Scientist: The target is an HU domain-containing protein from Flavobacteriia: MSITFKVLPKKNPQDLLAPEKFYATAIAAGETDLERLATLISYQCTVTESDCLAVLTSLEHNIIGELGEGRIVKLGRLGNFQVGISSEGKVTSGEVTANAIKKSRILFRPGKKLRQFLKTAQFKKTS

The starting design is a 73-residue minibinder: SNLVDTDAPLVEAMGTFVRMEAERTGASPITQRVARLLENEARQLSDEEEDKLTRLAIKINILYMIVEAQARQ

In silico complex, binder last:
């Protein structure tokens, strides 16, 4: 089993005279949203699509809300999520204020099974 | 510990792992279909789509909880 990619050319936007370079790009097959997930789940149980969507939407909202409160969200199966920040470096600790924060992002601690899967991951070119 | 940025390669790996686990454990047909859809969505995202990557990673983790629950029944 492998992670599939294809190769696509990209031009250097800073030097249009330079030759194209080729990069590995994940294969796109489609996308899904919570509405689609709710529809699929509703076909299998007695809960309506609207109720499934409400539950899934509420769960997503609350997980994101807990992260916004600075909490670690332990989903437990593949790993844990938390908010991380980056800041400008300052010479003294007193100079580090909220204005020094440049970016916030989501950090993930992969679980054991995901880490083991990644160690054995193989990549396959399709075209 | 090993905290990493949530990025497109990581989210795709999560999606692939969960799809494979849903197949291996014989999860319900709808669960297997959802797993394939989430894996495919992960393949479309780039690192610049940080909000979409975060939301998808959460969905994939929730789906894995469902896969494990179905495997215990």
């Amino acid at each position: 089993m492998s992670i599939t990619f294809k190769v696509l050319p990209k031009k250097n936007p800073q030097d249009l005279l330079a030759p194209e370079k080729f990069y590995a790009t994940a294969i796109a097959a489609g996308e899904t949203d919570l509405e689609r997930l709710a529809t699929l789940i509703s076909y299998q149980c007695t809960v309506t699509e609207s109720d499934c969507l409400a539950v899934l939407t509420s769960l997503e909202h609350n997980i994101i809300g807990e992260l916004g409160e600075g909490r670690i969200v332990k989903l437990g199966r593949l790993g844990n999520f938390q908010v991380g920040i980056s800041s400008e470096g300052k010479v003294t600790s007193g100079e580090v204020t909220a204005n020094a924060i440049k970016k916030s992002r989501i950090l993930f601690r992969p679980g054991k099974k995901l880490r083991q899967f990644l160690k054995t991951a193989q990549f396959k070119k399709t075209s | 510990s090993n905290l990493v940025d949530t990025d497109a390669p990581l989210v795709e790996a999560m999606g692939t792992f969960v799809r494979m686990e849903a197949e291996r454990t014989g999860a319900s047909p709808i669960t297997q279909r959802v797993a394939r859809l989430l894996e495919n969505e992960a393949r479309q995202l780039s690192d610049e789509e940080e909000d979409k990557l975060t939301r998808l990673a959460i969905k994939i983790n929730i789906l894995y909880m469902i896969v494990e629950a179905q495997a215990r029944q």

Where do they meet?

Colleague: The binder's opening loop runs along the target strand carrying Ile106 and Phe108. Its first helix lies against target Leu114 and Phe117, and its third covers target Leu59, Ile63, Leu75, Leu78 and Phe81. All structures and changes in binding here are computed, with nothing measured.

Scientist: The first round pairs N2D with I30H. Binder Asn2 grazes target Phe108, Arg109 and Pro110, while Ile30 rests on target Leu40. What happens?

Colleague: Predicted affinity increases, and this becomes the parent sequence for further swaps. Asp2 lies against target Arg109, plausibly helped by opposite charge, while His30 finds no steady partner. Neither swap can be credited alone.

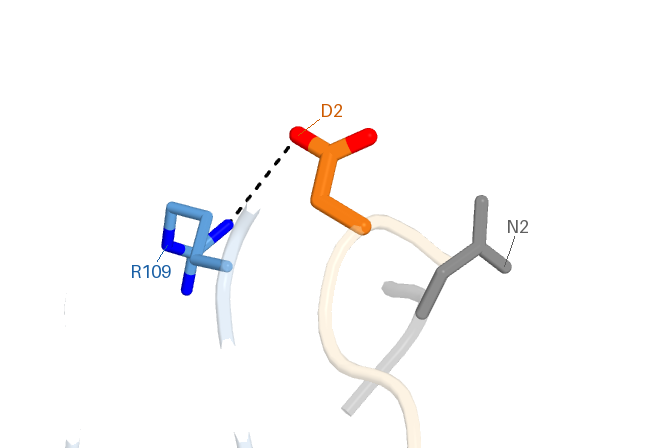
N2D beside target Arg109, with the old side chain gray, the new one orange and target residues blue. Throughout, dashed lines are the polar contacts of just the one model drawn; the description keeps to bonds found in a majority of the models.

Scientist: Next come T6I and Q70E. Binder Thr6 hydrogen-bonds to the backbone of target Ile106, and Gln70 has no lasting contact.

Colleague: The modelled interface improves, so both are kept. Ile6 gives up the hydroxyl but nestles among target Phe81, Ile106, Leu107 and Phe108, while Glu70 only brushes target Ser42. Added hydrophobic burial is the likelier explanation, though it is not isolated.

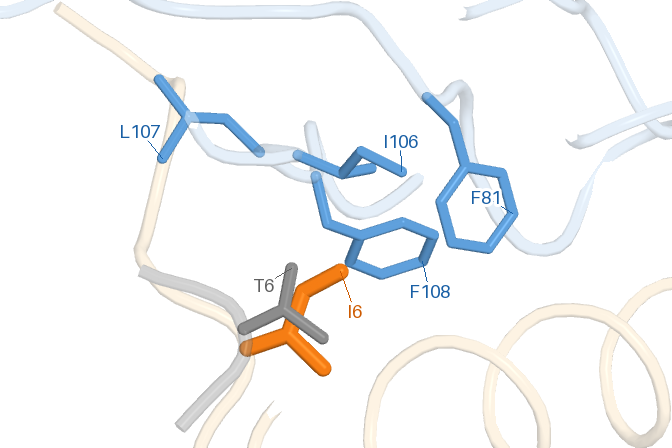
T6I with target Phe81, Ile106, Leu107 and Phe108.

Scientist: What about A13I with I62P? Binder Ala13 skims target Phe117 and Leu118, and Ile62 sits against target Leu56, Leu59 and Ile63.

Colleague: The pair is predicted to be severely damaging, so the parent stays. No reliable bound arrangement emerges. Proline lacks the backbone hydrogen a helix needs and probably distorts the third helix, although Ile13 could also crowd its neighbors.

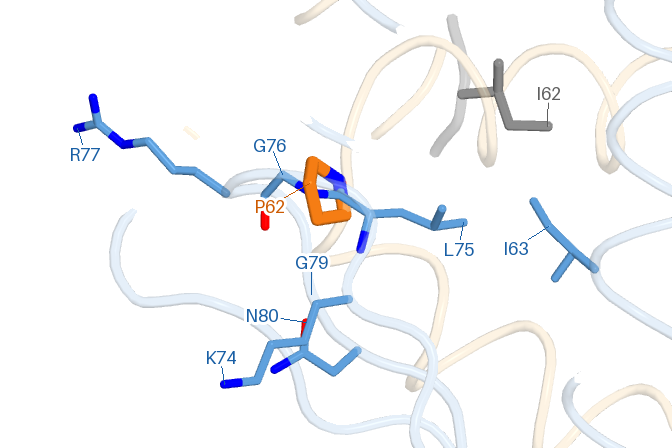
I62P laid onto the parent's pose, near target Ile63, Leu75 and Gly76.

Scientist: And F17S alone? Binder Phe17 touches target Leu78, Lys113, Leu114 and Phe117.

Colleague: Predicted affinity falls sharply, and the swap is dropped. The binder's placement becomes uncertain, presumably because a small, polar serine leaves that oily patch uncovered.

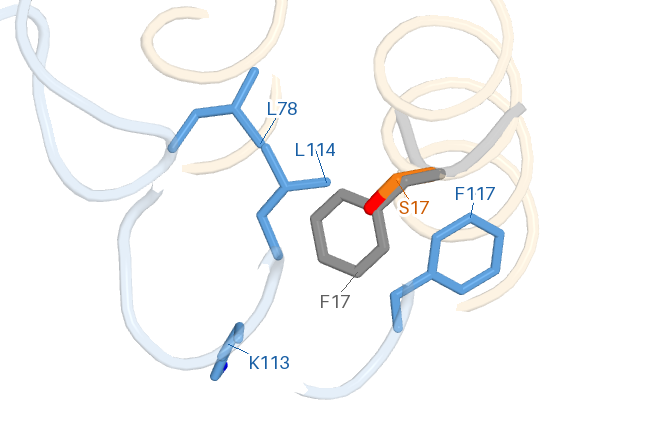
F17S laid onto the parent's pose, with target Leu78, Lys113, Leu114 and Phe117.

Scientist: Now A57L and I66S. Binder Ala57 meets target Phe81, and Ile66 meets target Ile41 and Cys45.

Colleague: This variant is far inferior by the score and is discarded. It has no dependable pose. Leucine may be too large against the ring, serine may give up useful hydrophobic contact, or both.

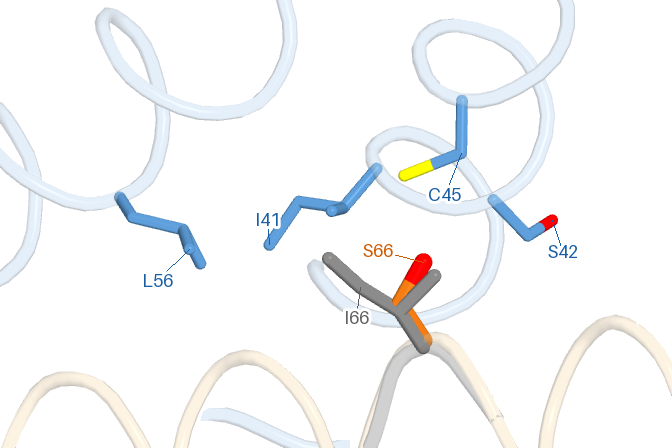
I66S laid onto the parent's pose, with target Ile41, Ser42, Cys45 and Leu56.

Scientist: How does I62H fare? It replaces the binder isoleucine lying on target Leu56, Leu59 and Ile63.

Colleague: The modelled interface deteriorates badly, leaving the parent in place. No convincing complex forms. Histidine can sit in a helix, so the likely problem is a polar ring among aliphatic side chains.

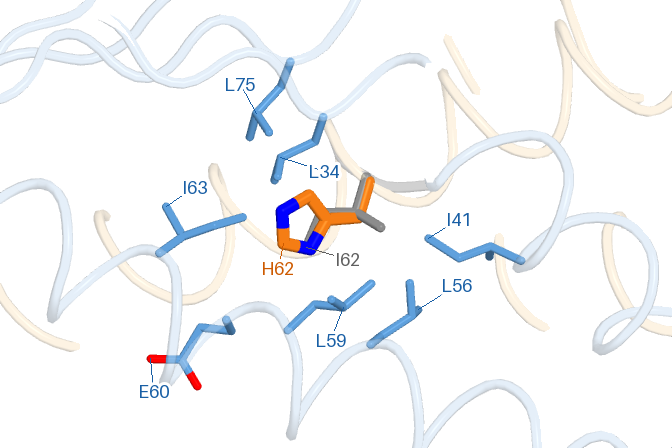
I62H laid onto the parent's pose, among target residues including Leu56, Leu59 and Ile63.

Scientist: Take E50D with R55I. Binder Glu50 forms a salt bridge with target Lys103, and Arg55 forms one with target Glu60.

Colleague: Predicted affinity is lower, and neither is kept. The shorter Asp50 has no steady partner, and Ile55 scarcely reaches target Glu60. Losing both bridges probably outweighs the new contacts of binder Lys59 with target Gly30 and binder Met65 with target Gly76.

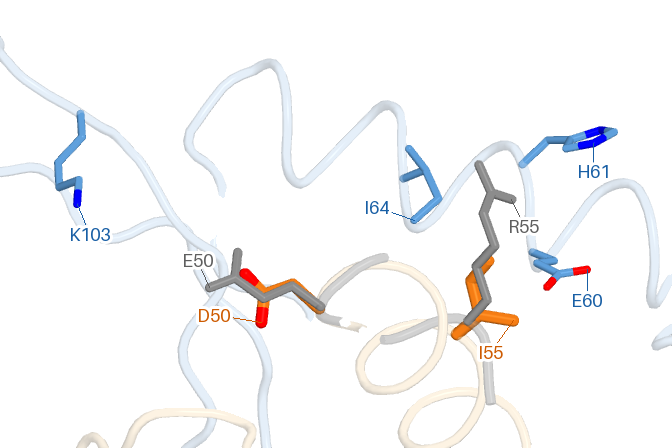
R55I and E50D with target Glu60, His61, Ile64 and Lys103.

Scientist: Then H30T. In the current parent, binder His30 touches target Val47 and Thr48 and hydrogen-bonds to the Val47 backbone.

Colleague: That swap is predicted to be advantageous and joins the parent sequence. Thr30 settles against target Thr46 and Thr48. Elsewhere, binder Lys59, Asn61 and Met65 gain contacts with target Leu56, Phe108 and Gly76, respectively. Perhaps the compact side chain lets the binder seat better, making up for the lost hydrogen bond.

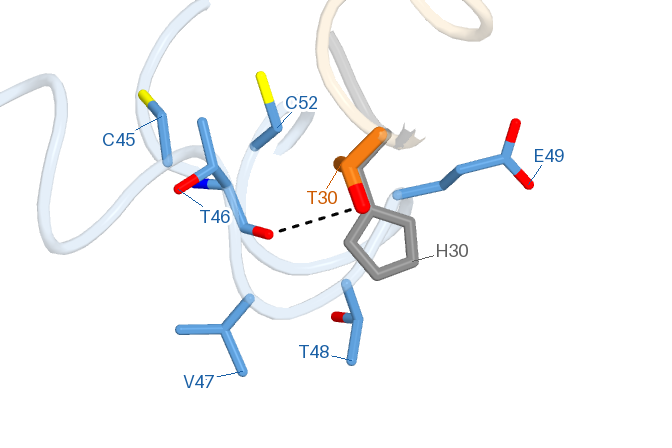
H30T beside target Thr46, Val47 and Thr48.

Scientist: What of R55A with L63A? Binder Arg55 still bridges to target Glu60, while Leu63 lightly touches target Cys52 and Leu56.

Colleague: Predicted affinity decreases greatly, so the parent stands. Ala55 touches target Glu60 but cannot pair with its charge, Ala63 just grazes target Leu56, and binder Val34 loses target Glu49. Both variants lacking Arg55 suffer, which suggests the bridge matters, but each carries a second swap.

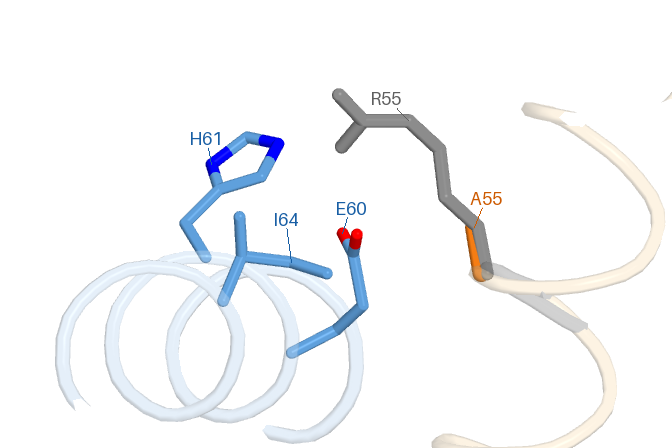
R55A with target Glu60, His61 and Ile64.

Scientist: Consider V18P and I58L. Binder Val18 brushes target Leu78, and Ile58 lies among target Glu60, Ile63, Ile64 and Phe81.

Colleague: By the score, the result is much inferior, and it is set aside. The binder has no trustworthy placement. A proline inside the first helix is a stronger suspect than exchanging isoleucine for its isomer.

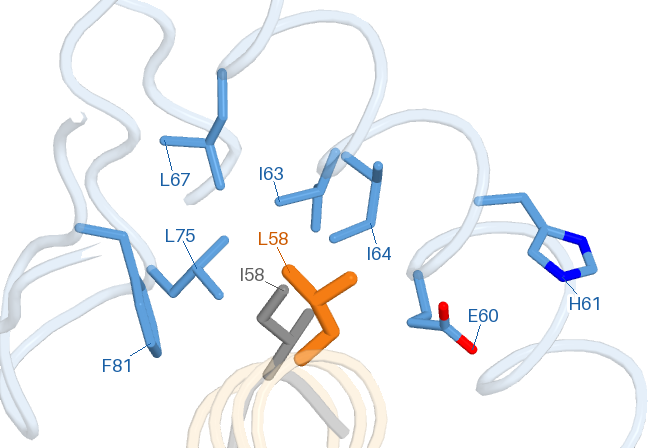
I58L laid onto the parent's pose, near target Glu60, Ile63, Ile64 and Phe81.

Scientist: And I6K with A57W? Binder Ile6 contacts target Phe81, Ile106, Leu107 and Phe108, and Ala57 shares that Phe81.

Colleague: Together they are predicted to be highly damaging, and both are dropped. The pose is unresolved. Lysine would bring charge into a hydrophobic cluster, and tryptophan would demand much more room than alanine. Either could explain it.

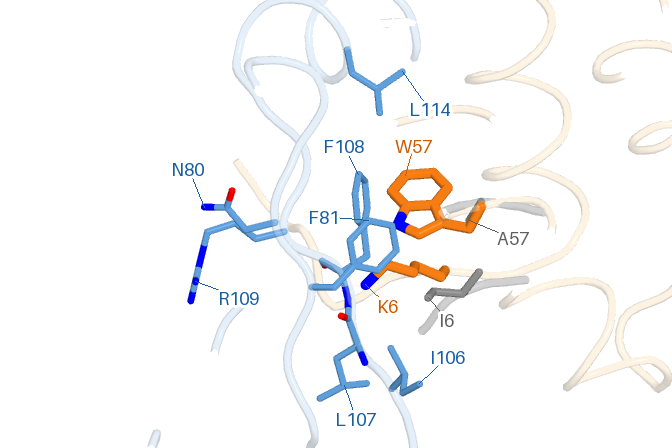
I6K and A57W laid onto the parent's pose, near target Phe81, Ile106 and Phe108.

Scientist: This round has R33D and I60L. Binder Arg33 makes a salt bridge with target Glu49, and Ile60 makes glancing contact with target Leu78.

Colleague: Predicted affinity is far lower, so nothing carries forward. No credible pose appears. Aspartate would face the glutamate with a like charge, turning attraction into repulsion, although Leu60 is not cleared.

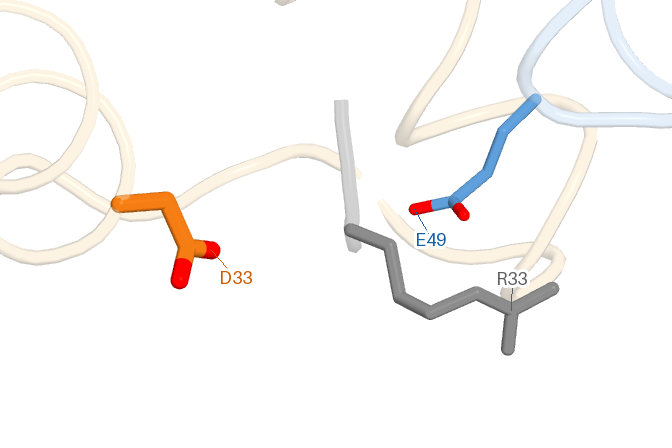
R33D laid onto the parent's pose, with target Glu49.

Scientist: How about F17L and N61A? Binder Phe17 covers target Leu78, Lys113, Leu114 and Phe117. Asn61 touches target Leu75, Leu78, Phe81 and Phe108.

Colleague: The pair is superior by the score and enters the parent sequence. Leu17 keeps all its predecessor's partners except Leu78, and Ala61 all except Phe108. Binder Glu21 gains a salt bridge with target Lys113, and binder Leu10 reaches target Phe108. Leucine preserves the hydrophobic character that serine lacked, while alanine removes a polar amide from oily surroundings. Either or both may help.

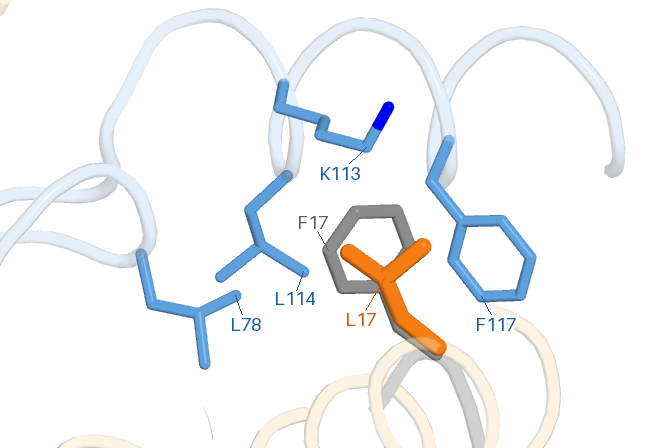
F17L with target Leu78, Lys113, Leu114 and Phe117.

Scientist: Next are M14I and L63F. Binder Met14 rests on target Phe108 and Leu114, and Leu63 skims target Cys52 and Leu56.

Colleague: Predicted affinity is about the same, so the parent is retained. Ile14 trades target Phe108 for Leu78, and Phe63 sits more fully on its two partners. Binder Ile62 gains target Leu75 but loses target Ile63, among other shifts. The gains and losses seem to cancel.

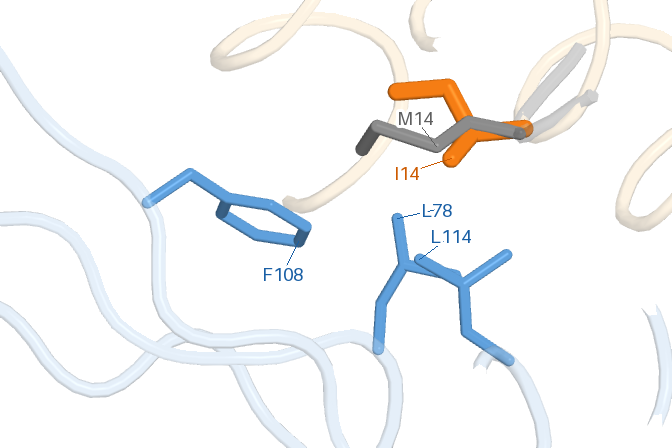
M14I with target Leu78, Phe108 and Leu114.

Scientist: What does D5E do? Binder Asp5 has a salt bridge with target Arg105.

Colleague: It is predicted to be tolerated, with no clear gain, and is not adopted. Glu5 keeps the bridge and also lies against the arginine. Either length of acid apparently serves.

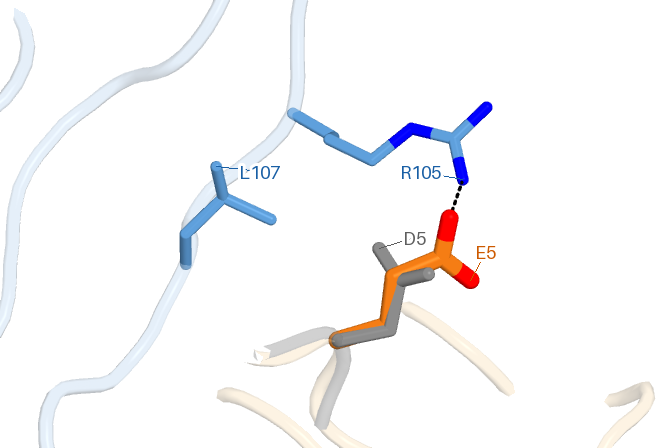
D5E beside target Arg105 and Leu107.

Scientist: Now Y64N and R72L. Binder Tyr64 leans on target Arg77 and Leu78, and Arg72 hardly reaches target Glu35 and Thr39.

Colleague: The modelled interface is rated much the same, and the parent stays. Asn64 keeps only target Leu78, Leu72 has no steady contact, and binder Glu68 loses its salt bridge with target Arg77. The contacts do not explain why these losses cost so little.

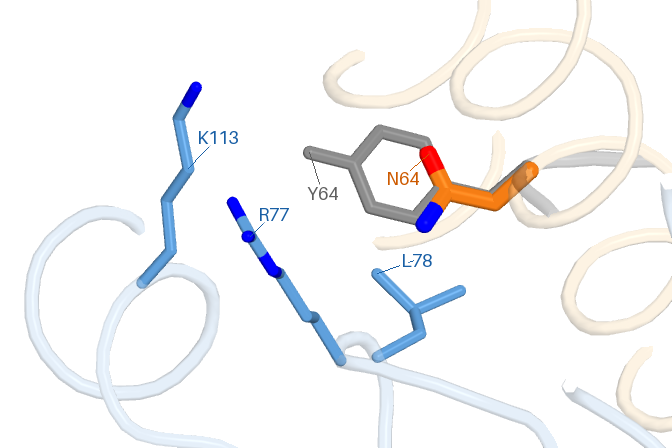
Y64N with target Arg77, Leu78 and Lys113.

Scientist: What about I58L with I60V? Binder Ile58 contacts target Glu60, Ile63, Ile64 and Phe81, while Ile60 grazes target Leu78.

Colleague: Predicted affinity is essentially unchanged, and neither is taken up. Both new residues keep the same partners. Since leucine fits at binder position 58 here, V18P looks more likely to have caused the earlier collapse.

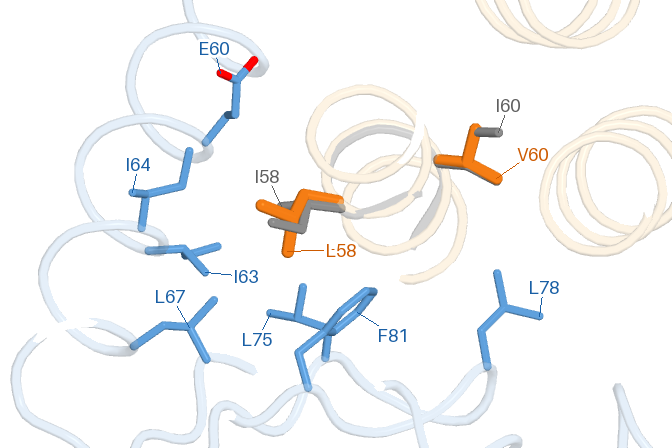
I58L and I60V near target Glu60, Ile63, Ile64, Leu78 and Phe81.

Scientist: And E21D with L63K? Binder Glu21 bridges to target Lys113, and Leu63 lightly touches target Cys52 and Leu56.

Colleague: Predicted affinity drops steeply, so the parent remains. No reliable pose is found. Aspartate may be too short for the bridge, and lysine may disturb a hydrophobic spot. Variants with alanine or lysine at binder position 63 fare poorly while the one with phenylalanine holds level, hinting that nonpolar bulk matters there.

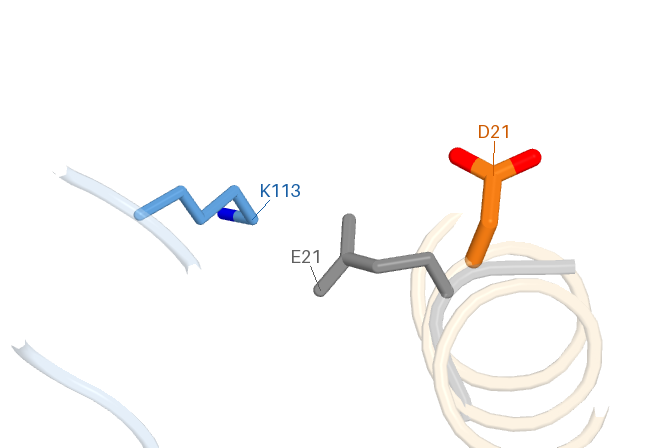
E21D laid onto the parent's pose, with target Lys113.

Scientist: Which design is best overall?

Colleague: The parent sequence formed by F17L and N61A, which also carries N2D, T6I, I30T and Q70E relative to the start. It is far superior to the start by the score, and its interface is predicted with confidence.

Its sequence is: SDLVDIDAPLVEAMGTLVRMEAERTGASPTTQRVARLLENEARQLSDEEEDKLTRLAIKIAILYMIVEAEARQ

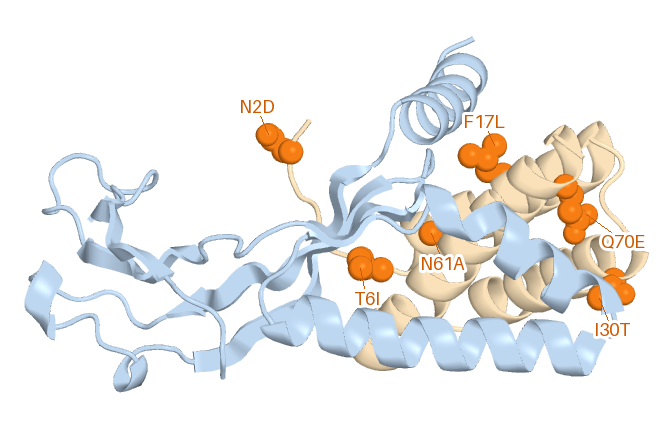
The final complex, with the target pale blue, the binder pale orange and side chains that differ from the start as orange spheres.

Scientist: So what does this target want from a binder?

Colleague: The predictions favor hydrophobic side chains of suitable size. Binder Ile6 covers target Phe81, Ile106 and Phe108, next to the backbone pairing of binder Val4 with that Phe108. Binder Leu17 covers target Leu114 and Phe117. On the third helix, position 58 takes isoleucine or leucine, Ile62 fills the patch at target Leu56, Leu59 and Ile63, and Ile66 meets target Ile41 and Cys45. Alanine appears to suit binder positions 57 and 61 against target Phe81, and threonine beats histidine at position 30.

Around this core, they favor complementary charges: binder Arg33 and Arg55 opposite target Glu49 and Glu60, and acids at binder positions 5 and 21 opposite target Arg105 and Lys113.

They disfavor polar replacements at binder positions 17 and 62, where single swaps give the clearest evidence. Paired swaps also argue against helix prolines, bulk at 57, lysine at 6, small or charged residues at 63, and removing or reversing the charges that face the target's glutamates.